Mutating a nanobody against a Leptospiraceae anti-sigma factor antagonist

The target was an anti-sigma factor antagonist from Leptospiraceae, or possibly one domain of it: MDVQVKDDIRIIKFSGAILKVDSDEIEKELSKLTQSSVKKIILDLTKVHNICSTALGIFVATKRKLKPMNGDIKVIVVDEDLIQLFEITMLDKVFEIFPDLSAAMEGFQLDEEDSN

The starting binder was a nanobody of 126 residues: QVQLVESGGGLVQPGGSLRLSCAASGSIADFSVMGWYRQAPGKQRELVAHINIFGVTNYADSVKGRFTISRDNAKNTVYLQMNSLKPEDTAVYYCNEHPMYNDVGRGRITPGSESWGQGTQVTVSS

Here is the predicted structure of the unmutated complex.
Amino acid sequence: MDVQVKDDIRIIKFSGAILKVDSDEIEKELSKLTQSSVKKIILDLTKVHNICSTALGIFVATKRKLKPMNGDIKVIVVDEDLIQLFEITMLDKVFEIFPDLSAAMEGFQLDEEDSN
Amino acid sequence: QVQLVESGGGLVQPGGSLRLSCAASGSIADFSVMGWYRQAPGKQRELVAHINIFGVTNYADSVKGRFTISRDNAKNTVYLQMNSLKPEDTAVYYCNEHPMYNDVGRGRITPGSESWGQGTQVTVSS
């Protein structure tokens, strides 16, 4: 799990399978970001092929923590099976899903324009 | 497999309210979707509302704003609060569980066999 910084956005890149055993570390790292007043998070799942329900629950909980701060989580997903997971679980109605980093960053820019 | 037991149906006047409950027993799948379907005589069974383990809901257009689905994960129970009931809501209401399994070795979601409750009658009539 790698964290990159671009402006006020934190980009968290995962790879492979995100398992239940990984969930404690993920929760710890996301909590650090929200406690440090980070408001904009991109989850880069472009190299992820599978993700457990516990990790997805942590992502949903993190989005809920960001909402009163006018923050958000945006997600990059390209794997067909993972896209199906988001659709079947209806998480495509919770998260905006983007095909690449450029699109996800543009999504945050458009959010700021719409708030005017 | 889960077993689903519905309760809360009955006879109510137009404009009235009912609350249906569906208790699940057994092992619930990691990505289970639970919901309510209804079937009026001579009609096909239709979706009323879904809720997943994350609390994400979906409603049929005909019930939006009048019905609310909720889930208590500690009790493995799903509720349907039905307000502003109309004669058109008269049907047998069925609880449903649709299990989805995450096959980590294949990176896929694999559906399991759906489970259905016995049905509870809701009648909206003067």
């Amino acid at each position: 799990m790698d964290v990159q910084v671009k402006d006020d956005i934190r980009i968290i890149k995962f790879s492979g399978a995100i398992l239940k055993v990984d969930s404690d570390e993920i929760e710890k790292e996301l909590s650090k970001l929200t406690q440090s007043s980070v408001k904009k998070i991109i989850l880069d799942l472009t190299k992820v092929h599978n993700i457990c329900s516990t990790a997805l629950g942590i992502f949903v909980a993190t989005k809920r923590k960001l909402k009163p701060m006018n923050g958000d989580i945006k997600v990059i997903v390209v794997d067909e099976d993972l896209i199906q997971l988001f659709e079947i679980t209806m998480l495509d109605k919770v998260f905006e899903i983007f095909p690449d980093l450029s699109a996800a960053m543009e999504g945050f820019q458009l959010d700021e324009e719409d708030s005017n | 497999q889960v077993q689903l037991v519905e309760s809360g149906g009955g006879l109510v006047q137009p404009g009235g309210s009912l609350r249906l409950s569906c208790a699940a027993s057994g092992s619930i799948a990691d990505f289970s979707v639970m919901g309510w379907y209804r079937q009026a005589p001579g009609k096909q069974r239709e979706l009323v509302a879904h809720i997943n383990i994350f609390g994400v809901t979906n409603y049929a257009d005909s019930v939006k704003g009048r019905f609310t689905i909720s889930r208590d994960n500690a009790k493995n129970t799903v509720y349907l609060q039905m307000n502003s009931l109309k004669p058109e809501d008269t049907a047998v209401y069925y609880c449903n569980e649709h299990p989805m399994y995450n096959d980590v070795g294949r990176g896929r979601i694999t559906p399991g066999s759906e489970s259905w409750g016995q049905g509870t009658q809701v009648t909206v009539s003067s």

The target site combined loop residues, including A17, L19, H49 to C52 and M90, with helical surfaces spanning S53 to R64 and D81 to V94. Numbering runs sequentially along each chain and follows no antibody scheme. Binding was never measured; all structures and outcomes here are computed predictions. Each candidate was built on, and compared with, the best design so far, called the baseline.

H50L, in the binder's CDR2, was predicted to be favorable for binding. The starting nanobody had no reliably modelled position on the target, whereas L50 settled against target M90. Leucine is plausibly a better partner than polar histidine for a greasy methionine. This candidate became the baseline.

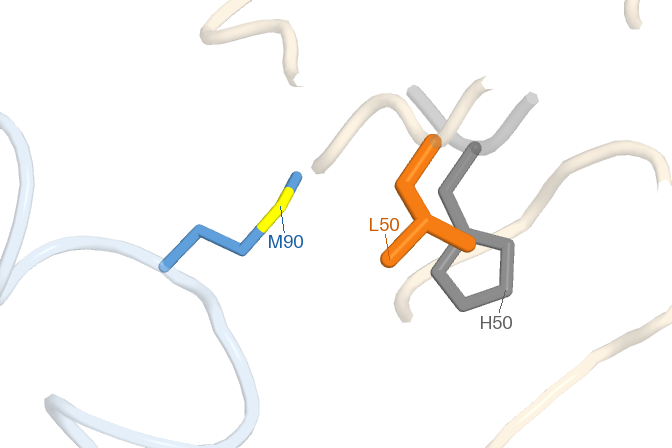
H50L beside target M90, with the old side chain gray, the new one orange and the target blue. Dashes in these pictures mark polar contacts in a single prediction; only those that persist from model to model count as bonds in the text.

When D30E+L50N was introduced, the computed verdict was essentially no change. In CDR1, D30 had only grazed target S53, while the longer E30 hydrogen-bonded to its side chain and backbone. Meanwhile, asparagine at binder position 50 gave up most of the contact with target M90. A gain may have cancelled a loss, and neither mutation was kept.

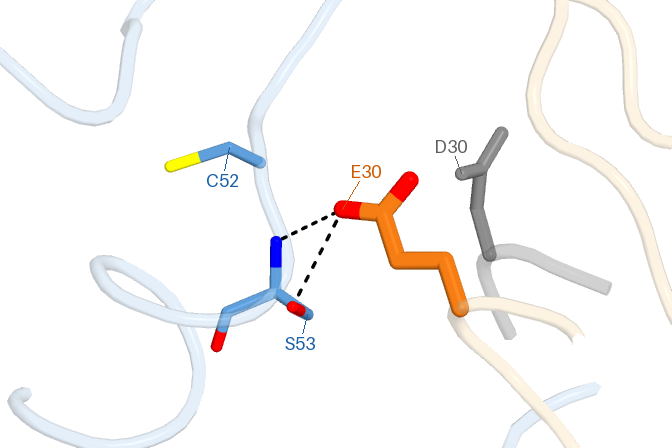
D30E with target C52 and S53.

The F54S variant, set against the baseline, was a far weaker predicted binder. F54 in CDR2 had rested on target S53, L56, G57 and L91, with its backbone hydrogen-bonded to target R64. With serine, no convincing complex formed, probably because a small polar group cannot cover this largely nonpolar patch. F54 stayed.

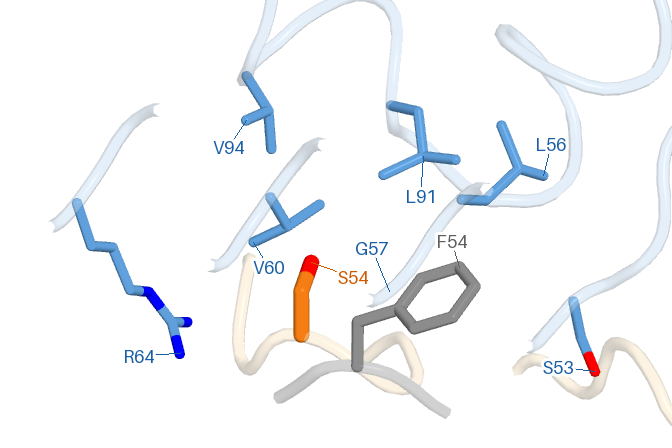
F54S among target S53, L56, G57, V60, R64, L91 and V94.

I51V rendered the modelled binder about as sticky toward the target as before. Both side chains merely brushed target M90, so trimming one carbon presumably cost little. Binder I109 picked up a contact with target N50, but the baseline stood.

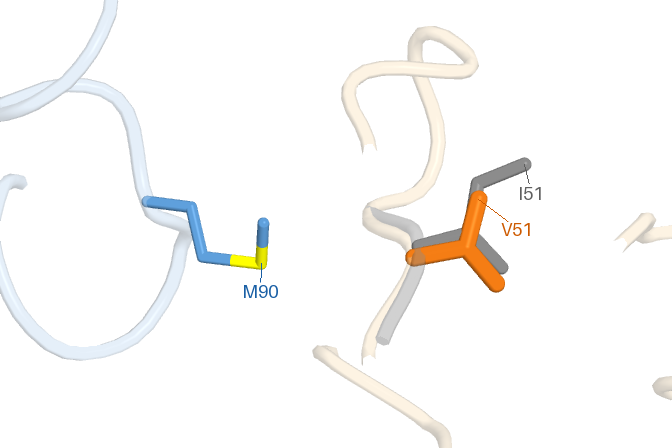
Binder mutation I51V near target M90.

V104Y, in CDR3, made predicted binding stronger. Valine had found no consistent partner, whereas tyrosine lay against target L19, N50 and C52, and binder N102 gained a hydrogen bond to the backbone of target I51. The larger ring seems to have bridged a gap to the target's loops. The baseline became H50L+V104Y.

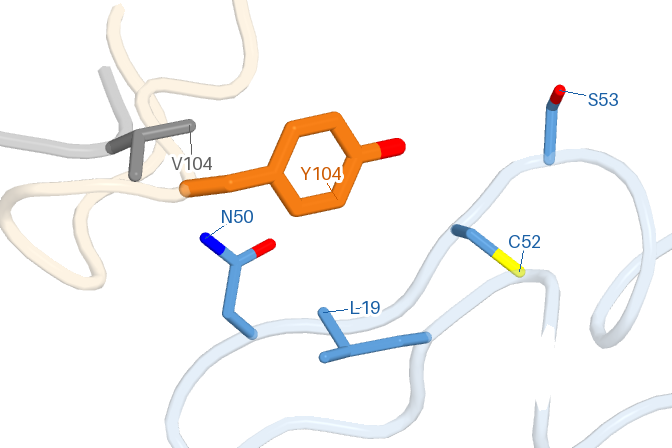
V104Y with target L19, N50, C52 and S53.

Under V56I, in CDR2, computed affinity went down. Valine had touched target V94, and isoleucine reached target M90 and L91 as well. These added contacts do not explain the decline, a reminder that touching more need not mean fitting better. The candidate was set aside.

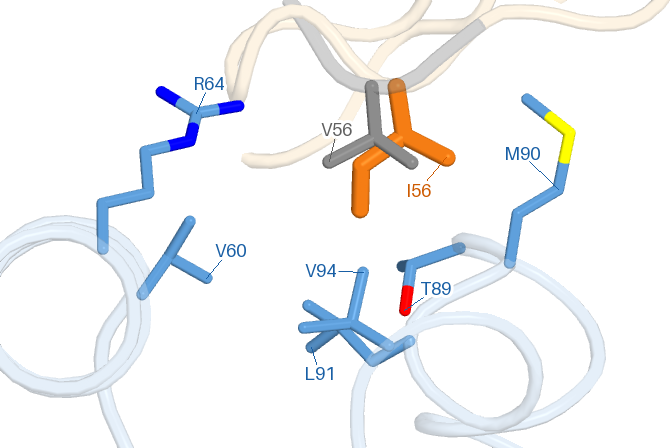
V56I with target V60, R64, T89, M90, L91 and V94.

D30E+V56I was predicted to be highly favorable for binding. E30 again turned a glancing contact with target S53 into hydrogen bonds, while I56, like the valine before it, leaned only on target V94. Elsewhere, binder N58 gained a hydrogen bond to target K93, and binder R108 closed in on target D81. Binder Y104 traded target C52 for A17, and binder F31 left target T89.

Since this candidate differed from the previous one only by D30E, glutamate evidently helped when I56 was present, perhaps through its longer reach. Whether I56 itself contributed was unresolved. Both mutations entered the baseline.

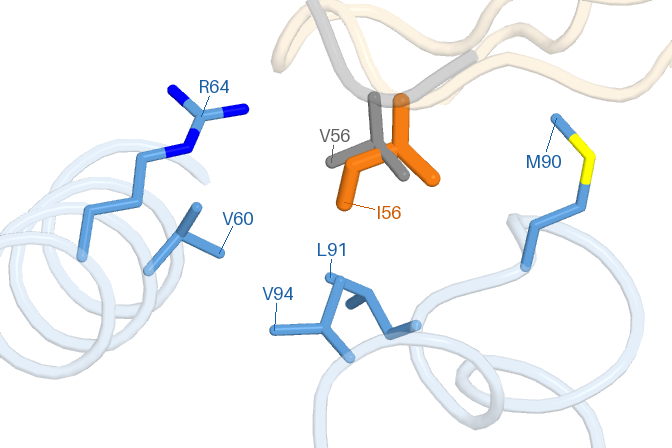
V56I, from the D30E+V56I candidate, with target V60, R64, M90, L91 and V94.

With F31L introduced in CDR1, the predicted verdict was severe impairment. Phenylalanine had spanned target C52, S53, L56 and L85, but leucine kept only S53. Binder N58, H98 and M100 also lost their respective contacts with target K93, I88 and Q84. Leucine was probably a poor fit for the space the ring had filled, and it was dropped.

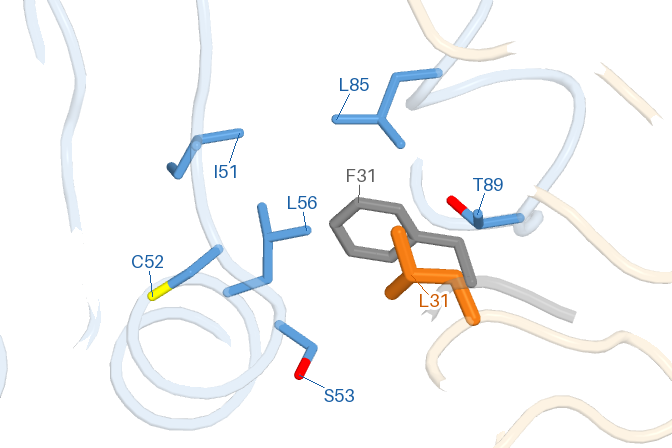
F31L among target I51, C52, S53, L56, L85 and T89.

The F54L variant was modelled as a much weaker binder than the baseline. Leucine still met target S53, L56 and L91, but lost G57, V60 and the backbone hydrogen bond to R64. Together with F54S, this suggests that the patch needs the ring's breadth as well as its hydrophobicity. F54 was retained.

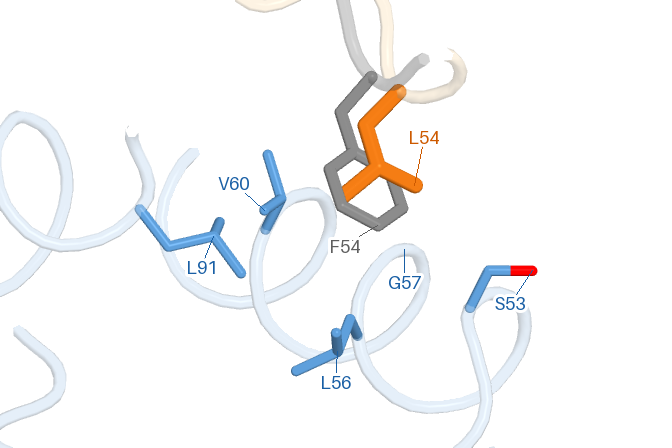
F54L with target S53, L56, G57, V60 and L91.

V33T+N58S left the binder less sticky in the prediction. In CDR1, valine's packing against target T89 gave way to a hydrogen bond from threonine to the backbone of target I88. In CDR2, the shorter S58 lost the hydrogen bond to target K93 and only skimmed M90. Either mutation could have been responsible, and neither was carried forward.

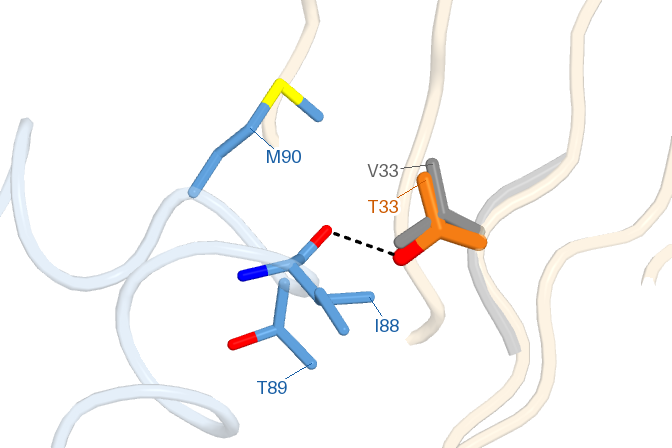
V33T with target I88, T89 and M90.

T57S made computed binding far weaker. This CDR2 threonine had scarcely reached target M90 and K93, and serine kept only the faint M90 contact, so the local change explains little. However, binder N58, Y104 and R108 lost contacts with target K93, A17 and D81, respectively. Threonine's branched side chain may have supported the loop's shape, and it stayed.

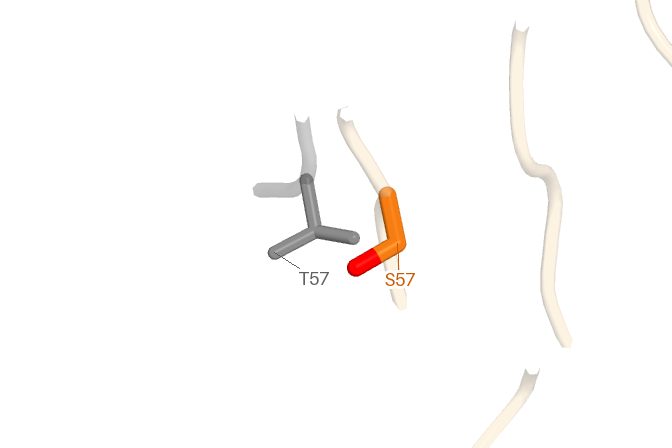
T57S, with no target residue near enough to draw.

Under N102F+R108V, both in CDR3, predicted affinity fell sharply. N102 had hydrogen-bonded to target N50 and the backbone of target I51. R108 had formed a salt bridge with target D81 and a backbone hydrogen bond to target N50. Now F102 lay against target D81 and L85, and V108 had no lasting partner. Nonpolar contact apparently could not replace the polar network, although the two effects could not be separated. The pair was discarded.

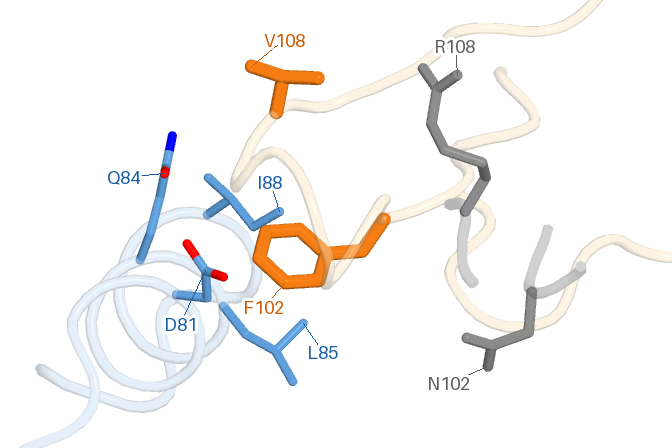
N102F+R108V with target D81, Q84, L85 and I88, the old binder overlaid on the new pose.

F31W was strongly unfavorable for modelled binding. Tryptophan kept all of phenylalanine's partners and added target T89, yet binder N58, H98 and M100 lost the same contacts as with F31L. Since both a smaller and a larger residue did badly, this position probably depends on a close fit. F31 remained.

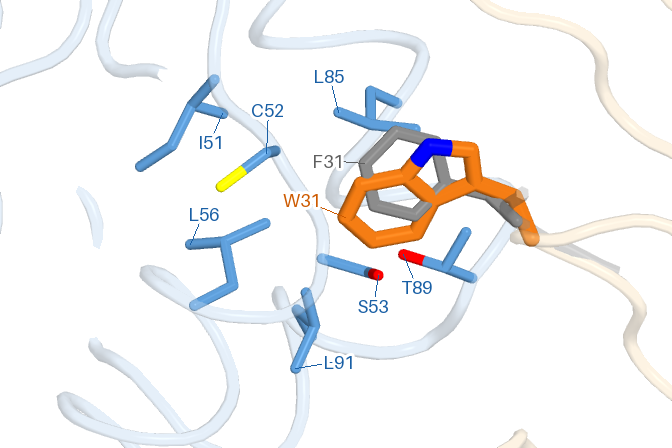
F31W among target I51, C52, S53, L56, L85, T89 and L91.

When N58H+G107K was introduced, the computed verdict was a large impairment. Histidine did not reproduce asparagine's hydrogen bond to target K93, and lysine in CDR3, like glycine, hardly engaged target H49 and N50. The neighboring binder residues R108 and I109 also lost contacts with target D81. The damage could not be assigned to either mutation alone, and the baseline held.

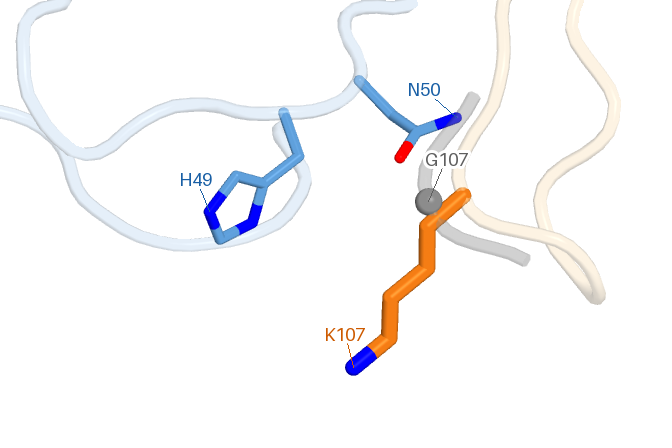
G107K near target H49 and N50.

The N102D variant, compared with the baseline, was a far weaker predicted binder. The hydrogen bonds to target N50 and I51 vanished, aspartate found no stable partner, and the nanobody shifted on the target. Aspartate matches asparagine in size but is charged and lacks its hydrogen-bond donor, so the amide was probably what mattered. N102 was kept.

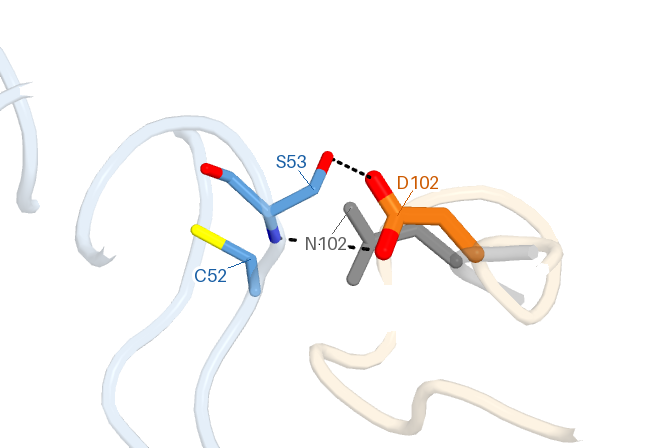
N102D with target C52 and S53, the old binder overlaid on the new pose.

R108V+I109F rendered the modelled binder much less sticky. Valine again gave up arginine's links to target D81 and N50. I109 had nestled among target N50, D81, L82 and L85, with a backbone hydrogen bond to D81, whereas F109 only grazed target I88 as the nanobody moved. Lost charge pairing, excess bulk or both may have been responsible, and neither mutation was adopted.

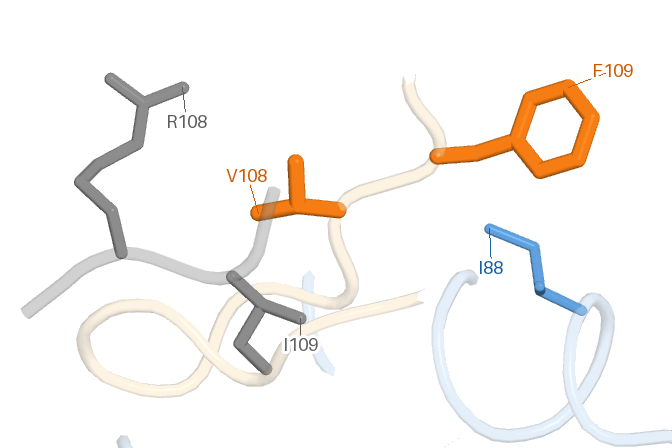
R108V+I109F with target I88, the old binder overlaid on the new pose.

The best design overall was D30E+H50L+V56I+V104Y, which had a confidently modelled interface and was predicted to bind far better than the start: QVQLVESGGGLVQPGGSLRLSCAASGSIAEFSVMGWYRQAPGKQRELVALINIFGITNYADSVKGRFTISRDNAKNTVYLQMNSLKPEDTAVYYCNEHPMYNDYGRGRITPGSESWGQGTQVTVSS

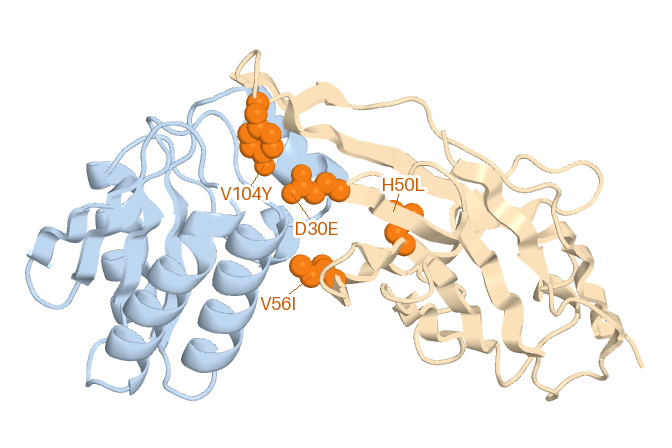
The final complex, with the target pale blue, the binder pale orange and the mutated side chains as orange spheres.

For this target, the predictions favored a closely fitted hydrophobic center. Binder F31 and F54 covered the surface around target S53 and L56, binder L50 met target M90, and binder I109 sat by target L82 and L85. The large aromatic Y104 extended the interface to target A17 and L19.

Around that center, they favored polar side chains with suitable reach and bonding groups: glutamate at binder position 30 for target S53, asparagine at 58 for target K93, asparagine at 102 for target N50 and I51, and arginine at 108 for target D81. Positions 58, 108 and 109 were changed only in pairs, so their individual needs are less certain. The predictions argued against resizing F31, shrinking F54, replacing the amide of N102 or trimming T57, which mattered despite hardly meeting the target.